The target is a GST N-terminal domain-containing protein from Gammaproteobacteria: MSENYTLYQYESCPFCYRVRLFLDEAGITLQLKDTMMDQGAFVELIRGGGSPTVPCLRIEDSSGDVRWLYESLDIIKFLKERKNQGNGFVD

The starting binder is an antibody Fv: VH: QVQLVQSGAEVKKPGASVKVSCKAFGYTFTGYTIHWVRQAPGQGLEWVGWIFPRFGVTNYAQKFQGRVTMTRDTSISTAYMELSRLRSDDTAVYYCARSAPSNEKMDIWGQGTMVTVSS VL: DIQMTQSPSSVSASVGDRVTIACRASESIRSRLNWYQQRPGKAPQLLIYAASNLQSGVPSRFSGSGSGTDFTLTINSLQPEDFATYYCQQHNGLHGTFGGGTKLEIK

A model of the two together, with the target as the first chain:
Amino acid sequence: MSENYTLYQYESCPFCYRVRLFLDEAGITLQLKDTMMDQGAFVELIRGGGSPTVPCLRIEDSSGDVRWLYESLDIIKFLKERKNQGNGFVD
Amino acid sequence: QVQLVQSGAEVKKPGASVKVSCKAFGYTFTGYTIHWVRQAPGQGLEWVGWIFPRFGVTNYAQKFQGRVTMTRDTSISTAYMELSRLRSDDTAVYYCARSAPSNEKMDIWGQGTMVTVSS
Amino acid sequence: DIQMTQSPSSVSASVGDRVTIACRASESIRSRLNWYQQRPGKAPQLLIYAASNLQSGVPSRFSGSGSGTDFTLTINSLQPEDFATYYCQQHNGLHGTFGGGTKLEIK
């Protein structure tokens, strides 16, 4: 099944950098939203995810259901598992 | 070097309002959330709310909804907390503290502002 | 709202003792818990963040553990400067709730 991913983050955040570095090394491309430069992204994160912390991965499945996954290491673990399963990461 | 400096002590009567300021030094003010935490004499810490200065977005503890307003002036790196319809049990030291948006730890605190509400 | 219960409310101990302070959340907060030290007349200072990480500059005699609902702060070999009040604080969501505090007094 195809899932759509959006990473809520900002450039100078060290934990966000950890996730972005993993994405680059793994050859994964996904949408980035900047919660420091984009008020809409910040508001989406707190209303949808329930916490202002970053990084946070928004996961939308093929049926339109949305999950919000916090914590850089949990995000990396999740994406590793999806990559190993051959799910589509390419935007 | 990095610090938060608060306005001086206030004495107020019941029914009045108080506005406490918190000026940031030594860091990028709009990059950190400002929390307000109060402590009544001899009591524990009570979280009041936060403001994110870049956008002015706020979130308040349910207990303070309708009585607290948090604002900021980014041109002078200053956050404000206003508490209205004061009553004697609002007597407390009010602290501001910053947190990094990525980890929500309150690593720098202001010195505190004593607000006394008495007849 | 998430309720934070801290125990004991006070403890008497001697320099050199080992002290353990407990904090319980009313629901899982994963590891989203901080510990603060407050000396009399002073603002709180951060000790531990994310349940177990020592803030820069905090002595290694302080340690934190736990996840989910049950957390502890341990102080090994108490020093005179450690006599203070300690607070836990959760940040699982939009609100930050403090425990009631534990006053550590010299015996």
């Amino acid at each position: 099944m195809s899932e759509n991913y959006t990473l809520y983050q900002y450039e100078s955040c060290p934990f966000c950098y950890r996730v972005r570095l993993f994405l680059d090394e793994a050859g994964i491309t996904l949408q980035l939203k900047d919660t420091m430069m984009d008020q809409g992204a910040f508001v989406e994160l707190i209303r949808g995810g329930g916490s202002p912390t970053v990084p946070c991965l928004r996961i939308e499945d093929s049926s339109g259901d949305v999950r919000w996954l916090y914590e850089s290491l949990d995000i990396i673990k999740f994406l590793k598992e999806r990559k190993n399963q051959g799910n589509g990461f390419v935007d | 070097q990095v610090q938060l400096v608060q306005s001086g002590a206030e004495v107020k009567k019941p029914g009045a309002s108080v506005k406490v300021s918190c000026k940031a030094f030594g860091y990028t003010f709009t990059g950190y959330t400002i929390h307000w935490v109060r402590q009544a004499p001899g009591q524990g810490l009570e979280w009041v709310g936060w403001i994110f200065p870049r956008f002015g977005v706020t979130n308040y503890a349910q207990k303070f909804q309708g009585r607290v307003t948090m604002t900021r002036d980014t041109s002078i790196s200053t956050a404000y907390m206003e508490l209205s319809r004061l009553r004697s049990d609002d007597t407390a030291v009010y602290y501001c503290a910053r947190s990094a948006p990525s980890n929500e730890k309150m690593d720098i605190w202001g010195q505190g502002t004593m607000v006394t509400v008495s007849s | 709202d998430i309720q934070m219960t801290q125990s004991p409310s006070s403890v008497s101990a001697s320099v050199g003792d080992r002290v353990t302070i407990a904090c319980r959340a009313s629901e899982s907060i994963r590891s989203r818990l901080n510990w603060y030290q407050q000396r009399p007349g002073k603002a709180p200072q951060l000790l531990i963040y994310a349940a177990s990480n020592l803030q820069s500059g905090v002595p290694s005699r302080f340690s934190g553990s736990g996840s989910g609902t049950d957390f502890t702060l341990t102080i090994n070999s108490l020093q005179p400067e450690d006599f203070a009040t300690y607070y836990c604080q959760q940040h699982n969501g939009l609100h930050g709730t403090f425990g009631g505090g534990t006053k550590l007094e010299i015996k």

Residues are numbered sequentially along each chain. Binder residues carry the label VH or VL, and unlabelled residues belong to the target. All structures and outcomes here come from computed models of the complex and assessment of their interfaces, not from measurement.

The site has a largely hydrophobic side, where M36 in a loop and F42 in a helix meet VH W50, F52, R54, F55 and V57. The CDR-H3 loop lies beside the target's Y10, C13, F15 and V54. The other side is more polar: VL R32 engages the target's S51, T53 and E71, and VL R30 pairs with target D74. VL L94 rests against the target's I46, G50 and S51.

## Variant 1: CDR-H2 and CDR-L3

VH F55->W / VL G93->T / VL H95->T is predicted to bind worse than the starting design, which remains the incumbent, the best design so far.

VH F55 lies against M36, D38, Q39 and F42. Tryptophan keeps these contacts, reaches M37 and hydrogen bonds to the T35 backbone, while VH S102 settles against F15. VL T93 only grazes G50, where the glycine also brushes S51 and P52, and VL position 95 makes no lasting contact in either form. The contacts do not explain the decline, and no single change can be blamed.

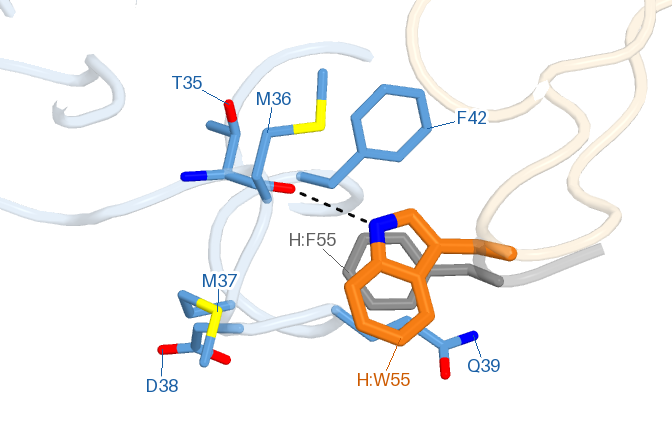
VH F55->W beside target T35 to Q39 and F42, with the old side chain gray, the new one orange and the target residues blue. Throughout, dashed lines are the polar contacts of just the one model drawn; the text follows the consensus of the predictions, so the two can differ.

## Variant 2: VH 57, 101 and 102

The predicted effect of VH V57->L / VH P101->I / VH S102->K is negative.

Leucine adds V43 to the valine's contact with F42. In CDR-H3, isoleucine keeps M36 but trades Y10 for P52, and lysine only skims T53. New contacts appear elsewhere, but VH W50 leaves F42, VL R30 loses its salt bridge to D74, and VL R32 loses its hydrogen bond to S51. Such scattered effects suggest that the whole Fv sits differently.

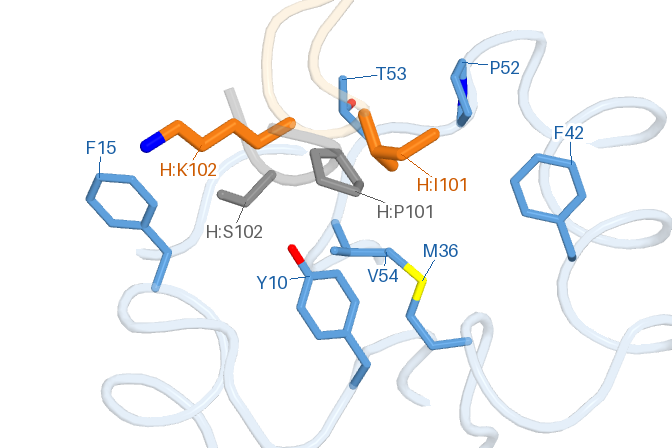
VH P101->I / VH S102->K with target Y10, F15, M36, P52 and T53.

## Variant 3: VH 33 and 102

VH T33->Y / VH S102->F is predicted to stabilize the complex, and this variant becomes the incumbent.

VH T33, in CDR-H1, has no steady partner. Tyrosine reaches F42 and P52 and hydrogen bonds to the P52 backbone. VH S102 makes only glancing contacts, whereas phenylalanine packs against C13, P14 and F15, a nonpolar patch well suited to a ring. VH W50 also gains I46, and VH P101 forms a backbone hydrogen bond with V54. Both rings plausibly help, though this comparison cannot divide the credit.

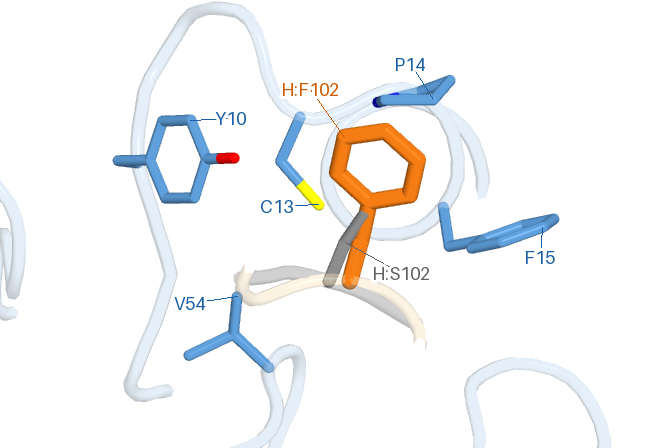
VH S102->F with target Y10, C13, P14, F15 and V54.

## Variant 4: Alanine at VH 33

With VH Y33->A, predicted binding is reduced.

Alanine gives up the packing with F42 and P52 along with the hydrogen bond. CDR-H3 loosens too: VH P101 loses Y10 and its bond to V54, and VH F102 loses P14. This single change shows that the tyrosine matters in the model, probably both as a contact and as a support for the neighbouring loop.

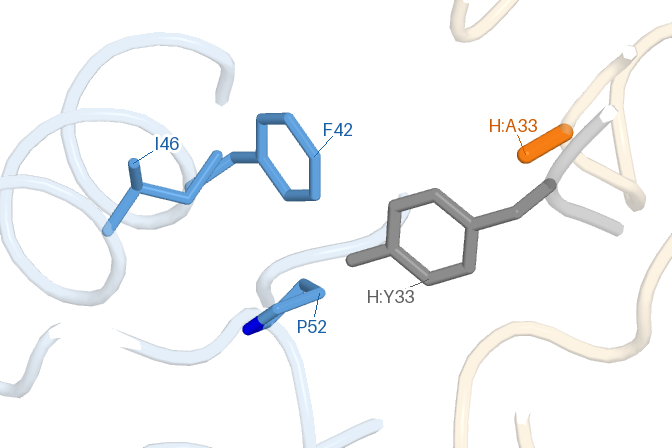
VH Y33->A with target F42, I46 and P52.

## Variant 5: Tyrosine at VL 32

VL R32->Y comes out behind in the prediction.

This CDR-L1 arginine hydrogen bonds to S51 and T53 and forms a salt bridge with E71. Tyrosine touches E71 and hydrogen bonds to it, but loses the other two partners. A neutral ring with one hydroxyl appears to be a poor substitute for a charged group that can donate several hydrogen bonds at once.

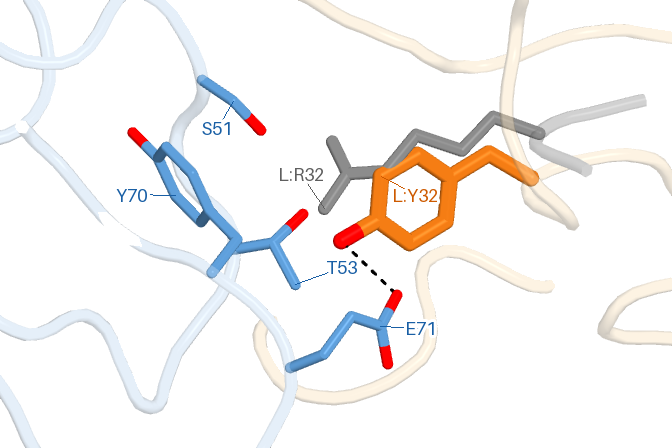
VL R32->Y with target S51, T53, Y70 and E71.

## Variant 6: Histidine at VH 54

VH R54->H is predicted to destabilize the complex.

At this CDR-H2 position, both residues lie against M36 and hydrogen bond to its backbone, so the contacts leave the result unexplained. Arginine's greater reach or positive charge may matter.

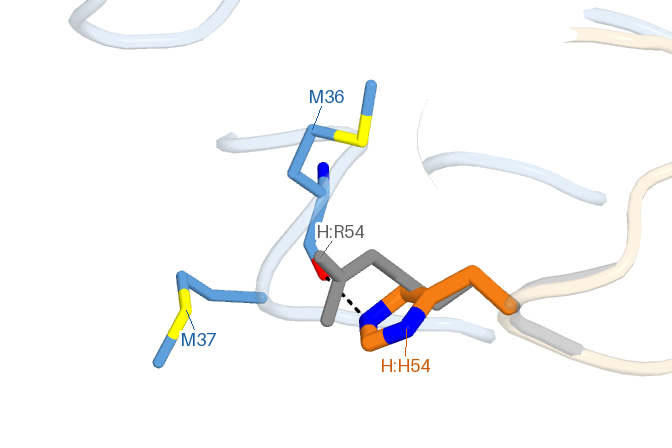
VH R54->H with target M36 and M37.

## Variant 7: Leucine at VH 55

VH F55->L is predicted to bind far worse.

In the incumbent, the phenylalanine covers D38, Q39 and F42. Leucine keeps only the last two, and new contacts from VH W50 to P52 and from VH R54 to M37 do not compensate. The penalty is large for so small a visible loss, which suggests that this surface favors a broad, flat ring over a branched aliphatic group.

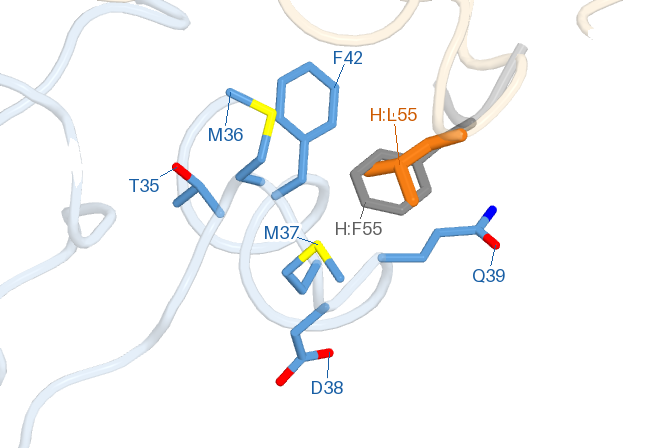
VH F55->L with target T35 to Q39 and F42.

## Variant 8: VH 33, VH 55 and VL 93

After VH Y33->F / VH F55->W / VL G93->T, predicted binding is essentially unchanged, and the incumbent stays.

VH F33 still packs against F42 and P52 but has no hydroxyl to bond to the P52 backbone. VH W55 adds M36, M37 and the hydrogen bond to T35, and VH E104 gains a hydrogen bond to T53. VL T93 again only grazes G50. Gains and losses may cancel here, so a neutral total need not mean that each change is neutral.

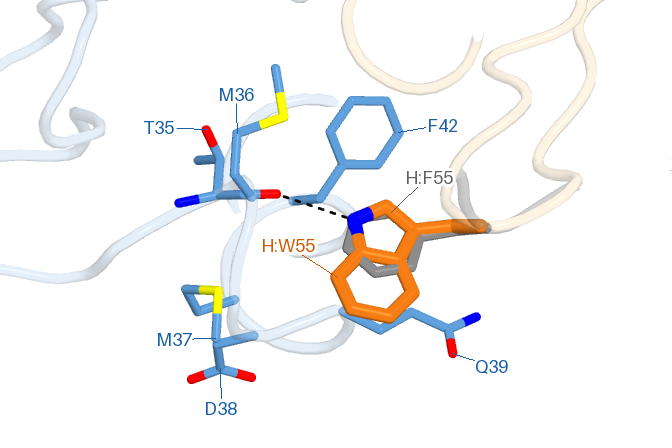
VH F55->W with target T35 to Q39 and F42.

## Variant 9: VH 101 and VL 93

The predicted effect of VH P101->I / VL G93->S is strongly negative.

The proline rests against Y10 and shares a backbone hydrogen bond with V54, while the glycine lightly touches G50, S51 and P52. Neither replacement holds a steady contact. In addition, VH F102 loses P14 and F15, and VH Y33 loses its hydrogen bond. Proline restricts the backbone and may hold CDR-H3 in the shape that presents VH F102, although the loss of the VL glycine could also contribute.

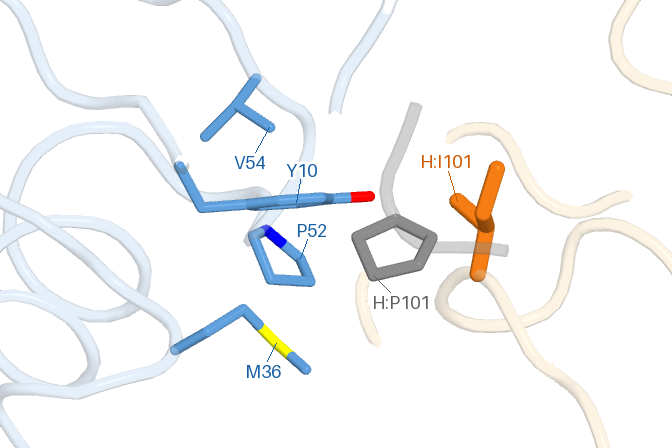
VH P101->I with target Y10, M36, P52 and V54.

## Variant 10: VH 50, 55 and 101

VH W50->S / VH F55->G / VH P101->L comes out far behind in the prediction.

The model finds no reliable placement for this Fv, so its contacts cannot be read. In the incumbent, VH W50 covers F42 and I46, VH F55 covers D38, Q39 and F42, and VH P101 meets Y10 and V54. Removing two rings and the proline together probably strips away too much of the matching surface.

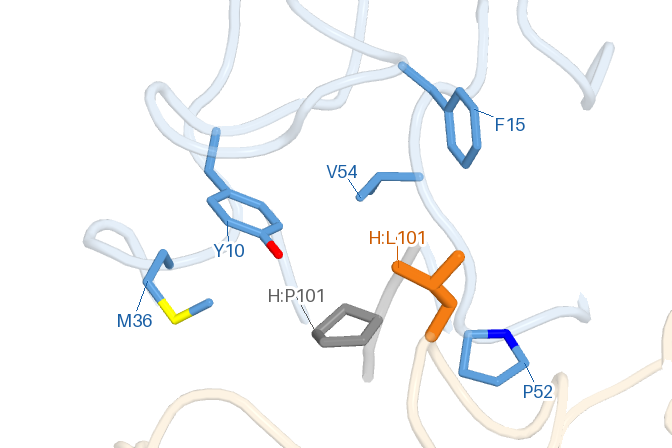
VH P101->L, with the variant laid onto the incumbent's pose, near target Y10, F15, M36, P52 and V54.

## Variant 11: VH 31, VH 55 and VL 31

With VH G31->M / VH F55->W / VL S31->R, predicted binding is improved, and all three changes pass into the new incumbent.

The CDR-H1 glycine scarcely reaches M36, whereas methionine's flexible, nonpolar chain contacts both Y10 and M36. Tryptophan again extends over M36 and M37 and bonds to the T35 backbone, presumably through the ring NH that phenylalanine lacks. VL position 31 has no steady contact before or after. The VH changes are thus the likelier contributors, but the tryptophan is never tested alone and also appears in variants 1 and 8, which bring no gain.

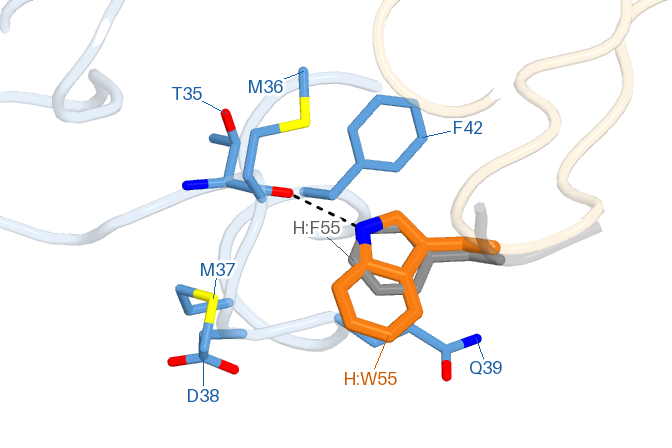
VH F55->W with target T35, M36, M37, D38, Q39 and F42.

## Variant 12: VH 31, 55 and 102

VH M31->G / VH W55->F / VH F102->S restores three starting residues and is predicted to destabilize the complex greatly.

Glycine loses Y10 and most of its contact with M36. Phenylalanine loses M37 and the T35 bond, and serine keeps F15 but not C13 or P14. VH P101 picks up M36 without making good the loss. This setback exceeds the gain in variant 11, which hints that the ring at VH 102 contributes in its own right.

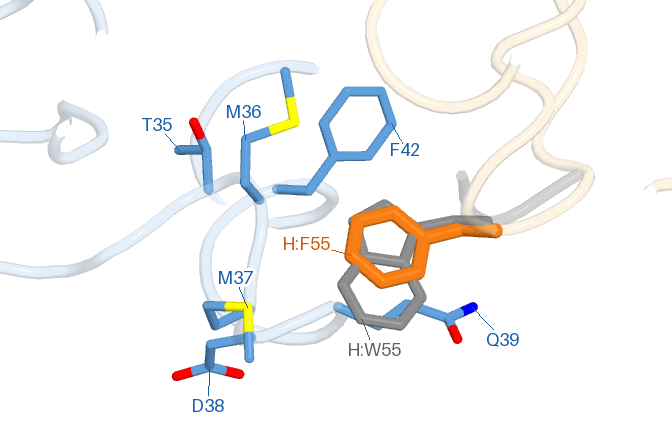
VH W55->F with target T35 to Q39 and F42.

## Variant 13: VH 52 and 101

VH F52->V / VH P101->W is predicted to bind much worse.

No trustworthy model of the complex emerges, so any explanation is tentative. Valine may be too short to span M36 and F42 as VH F52 does. Tryptophan may be too bulky for the proline's place beside Y10 and V54, and it lacks the same backbone restraint.

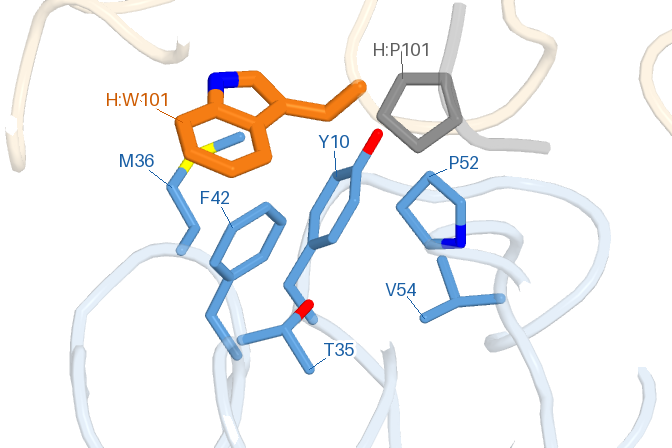
VH P101->W with target Y10, M36, F42, P52 and V54.

## Variant 14: VH 57 and CDR-H3

For VH V57->M / VH P101->L / VH F102->T, predicted binding is sharply reduced.

Methionine keeps F42 and reaches I46, which VH W50 now loses. Leucine retains Y10 but not the backbone bond to V54, and threonine touches C13 and F15 but not P14. VL L94 also loses S51, while VL R32 gains Y70. Every variant lacking VH P101 has fallen behind, which points to a role for the proline, although each carries other changes too.

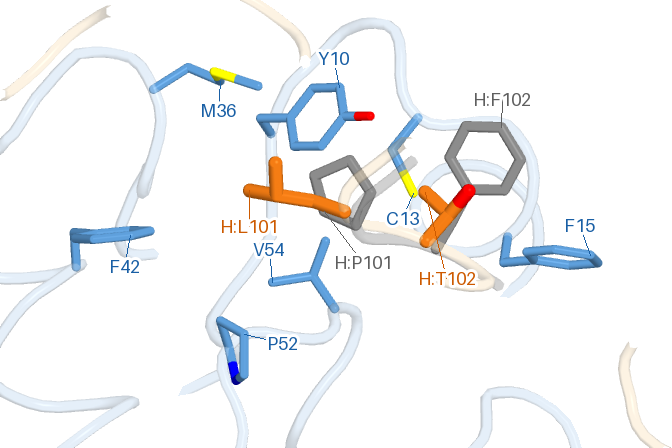
VH P101->L / VH F102->T with target Y10, C13, F15, M36 and V54.

## Variant 15: VH 102 and VL 30

VH F102->L / VL R30->Y has a strongly negative predicted effect.

Leucine keeps P14 and F15 but loses C13. Beside it, VH P101 loses both Y10 and the V54 bond, and VH W55 slips off M36. In CDR-L1, tyrosine gives up the arginine's salt bridge to D74 and finds no steady partner. The poorer seating of CDR-H3, the lost charge pair or both could be responsible.

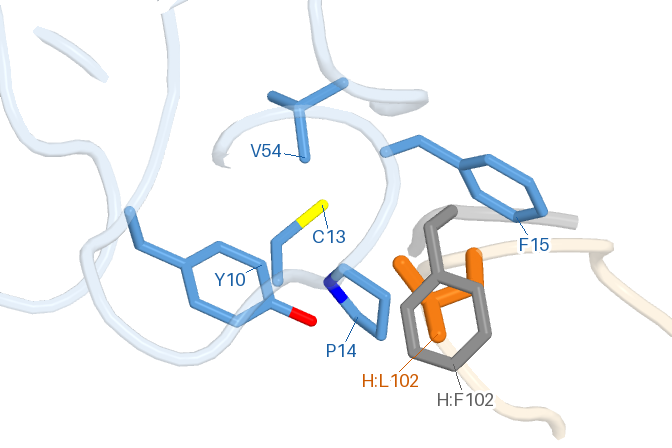
VH F102->L with target Y10, C13, P14, F15 and V54.

## Variant 16: Glycine at VH 104

VH E104->G comes out ahead in the prediction and becomes the incumbent.

The CDR-H3 glutamate lies against P52 and T53, while glycine only brushes T53. Yet VL R32 now packs against Y70, and VL N92 makes a backbone hydrogen bond to S51. Removing the side chain may let VL settle closer, or spare the cost of partly burying a charge that has no salt bridge to the target. A residue can touch the target and still be a net burden.

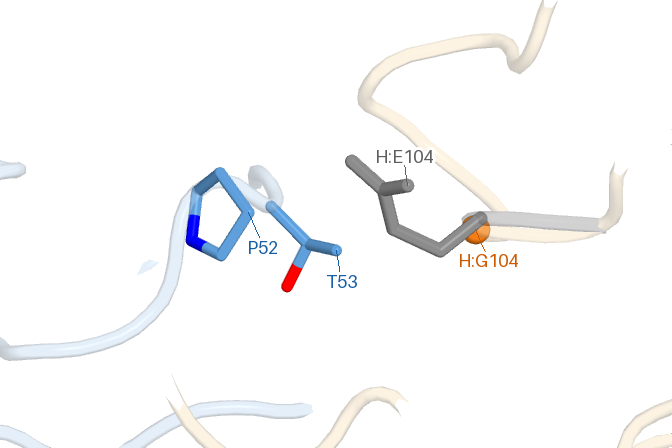
VH E104->G with target P52 and T53.

## The resulting design

Variant 16 is the best design overall and is predicted to bind far better than the start. It carries VH G31->M / VH T33->Y / VH F55->W / VH S102->F / VH E104->G / VL S31->R.

Its sequence is: VH: QVQLVQSGAEVKKPGASVKVSCKAFGYTFTMYYIHWVRQAPGQGLEWVGWIFPRWGVTNYAQKFQGRVTMTRDTSISTAYMELSRLRSDDTAVYYCARSAPFNGKMDIWGQGTMVTVSS VL: DIQMTQSPSSVSASVGDRVTIACRASESIRRRLNWYQQRPGKAPQLLIYAASNLQSGVPSRFSGSGSGTDFTLTINSLQPEDFATYYCQQHNGLHGTFGGGTKLEIK

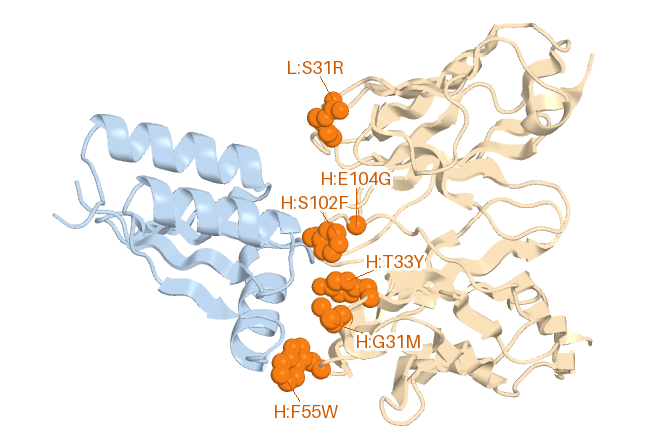
The whole final complex, with the target pale blue, the binder pale orange and the side chains that differ from the start shown as orange spheres.

The predictions favor a binder that covers M36, F42 and P52 with aromatic rings, supplied here by VH Y33, VH W50, VH F52 and VH W55. The tyrosine and VH W55 also hydrogen bond to the target's backbone, as does VH R54, and VH M31 extends the nonpolar cover to Y10. In CDR-H3, the favored pattern is proline at VH 101 beside Y10 and V54, phenylalanine at VH 102 on C13, P14 and F15, and glycine rather than glutamate at VH 104.

On the polar side, the predictions favor arginine at VL 32 to link S51, T53 and E71. VL L94 holds the loop around G50, though it is never varied. The case for VL R30 is weaker, since its salt bridge is not among the final contacts.

The single changes to avoid, on this computed evidence, are alanine at VH 33, histidine at VH 54, tyrosine at VL 32 and especially leucine at VH 55. The combined changes also argue against replacing VH P101 or giving up the ring at VH 102.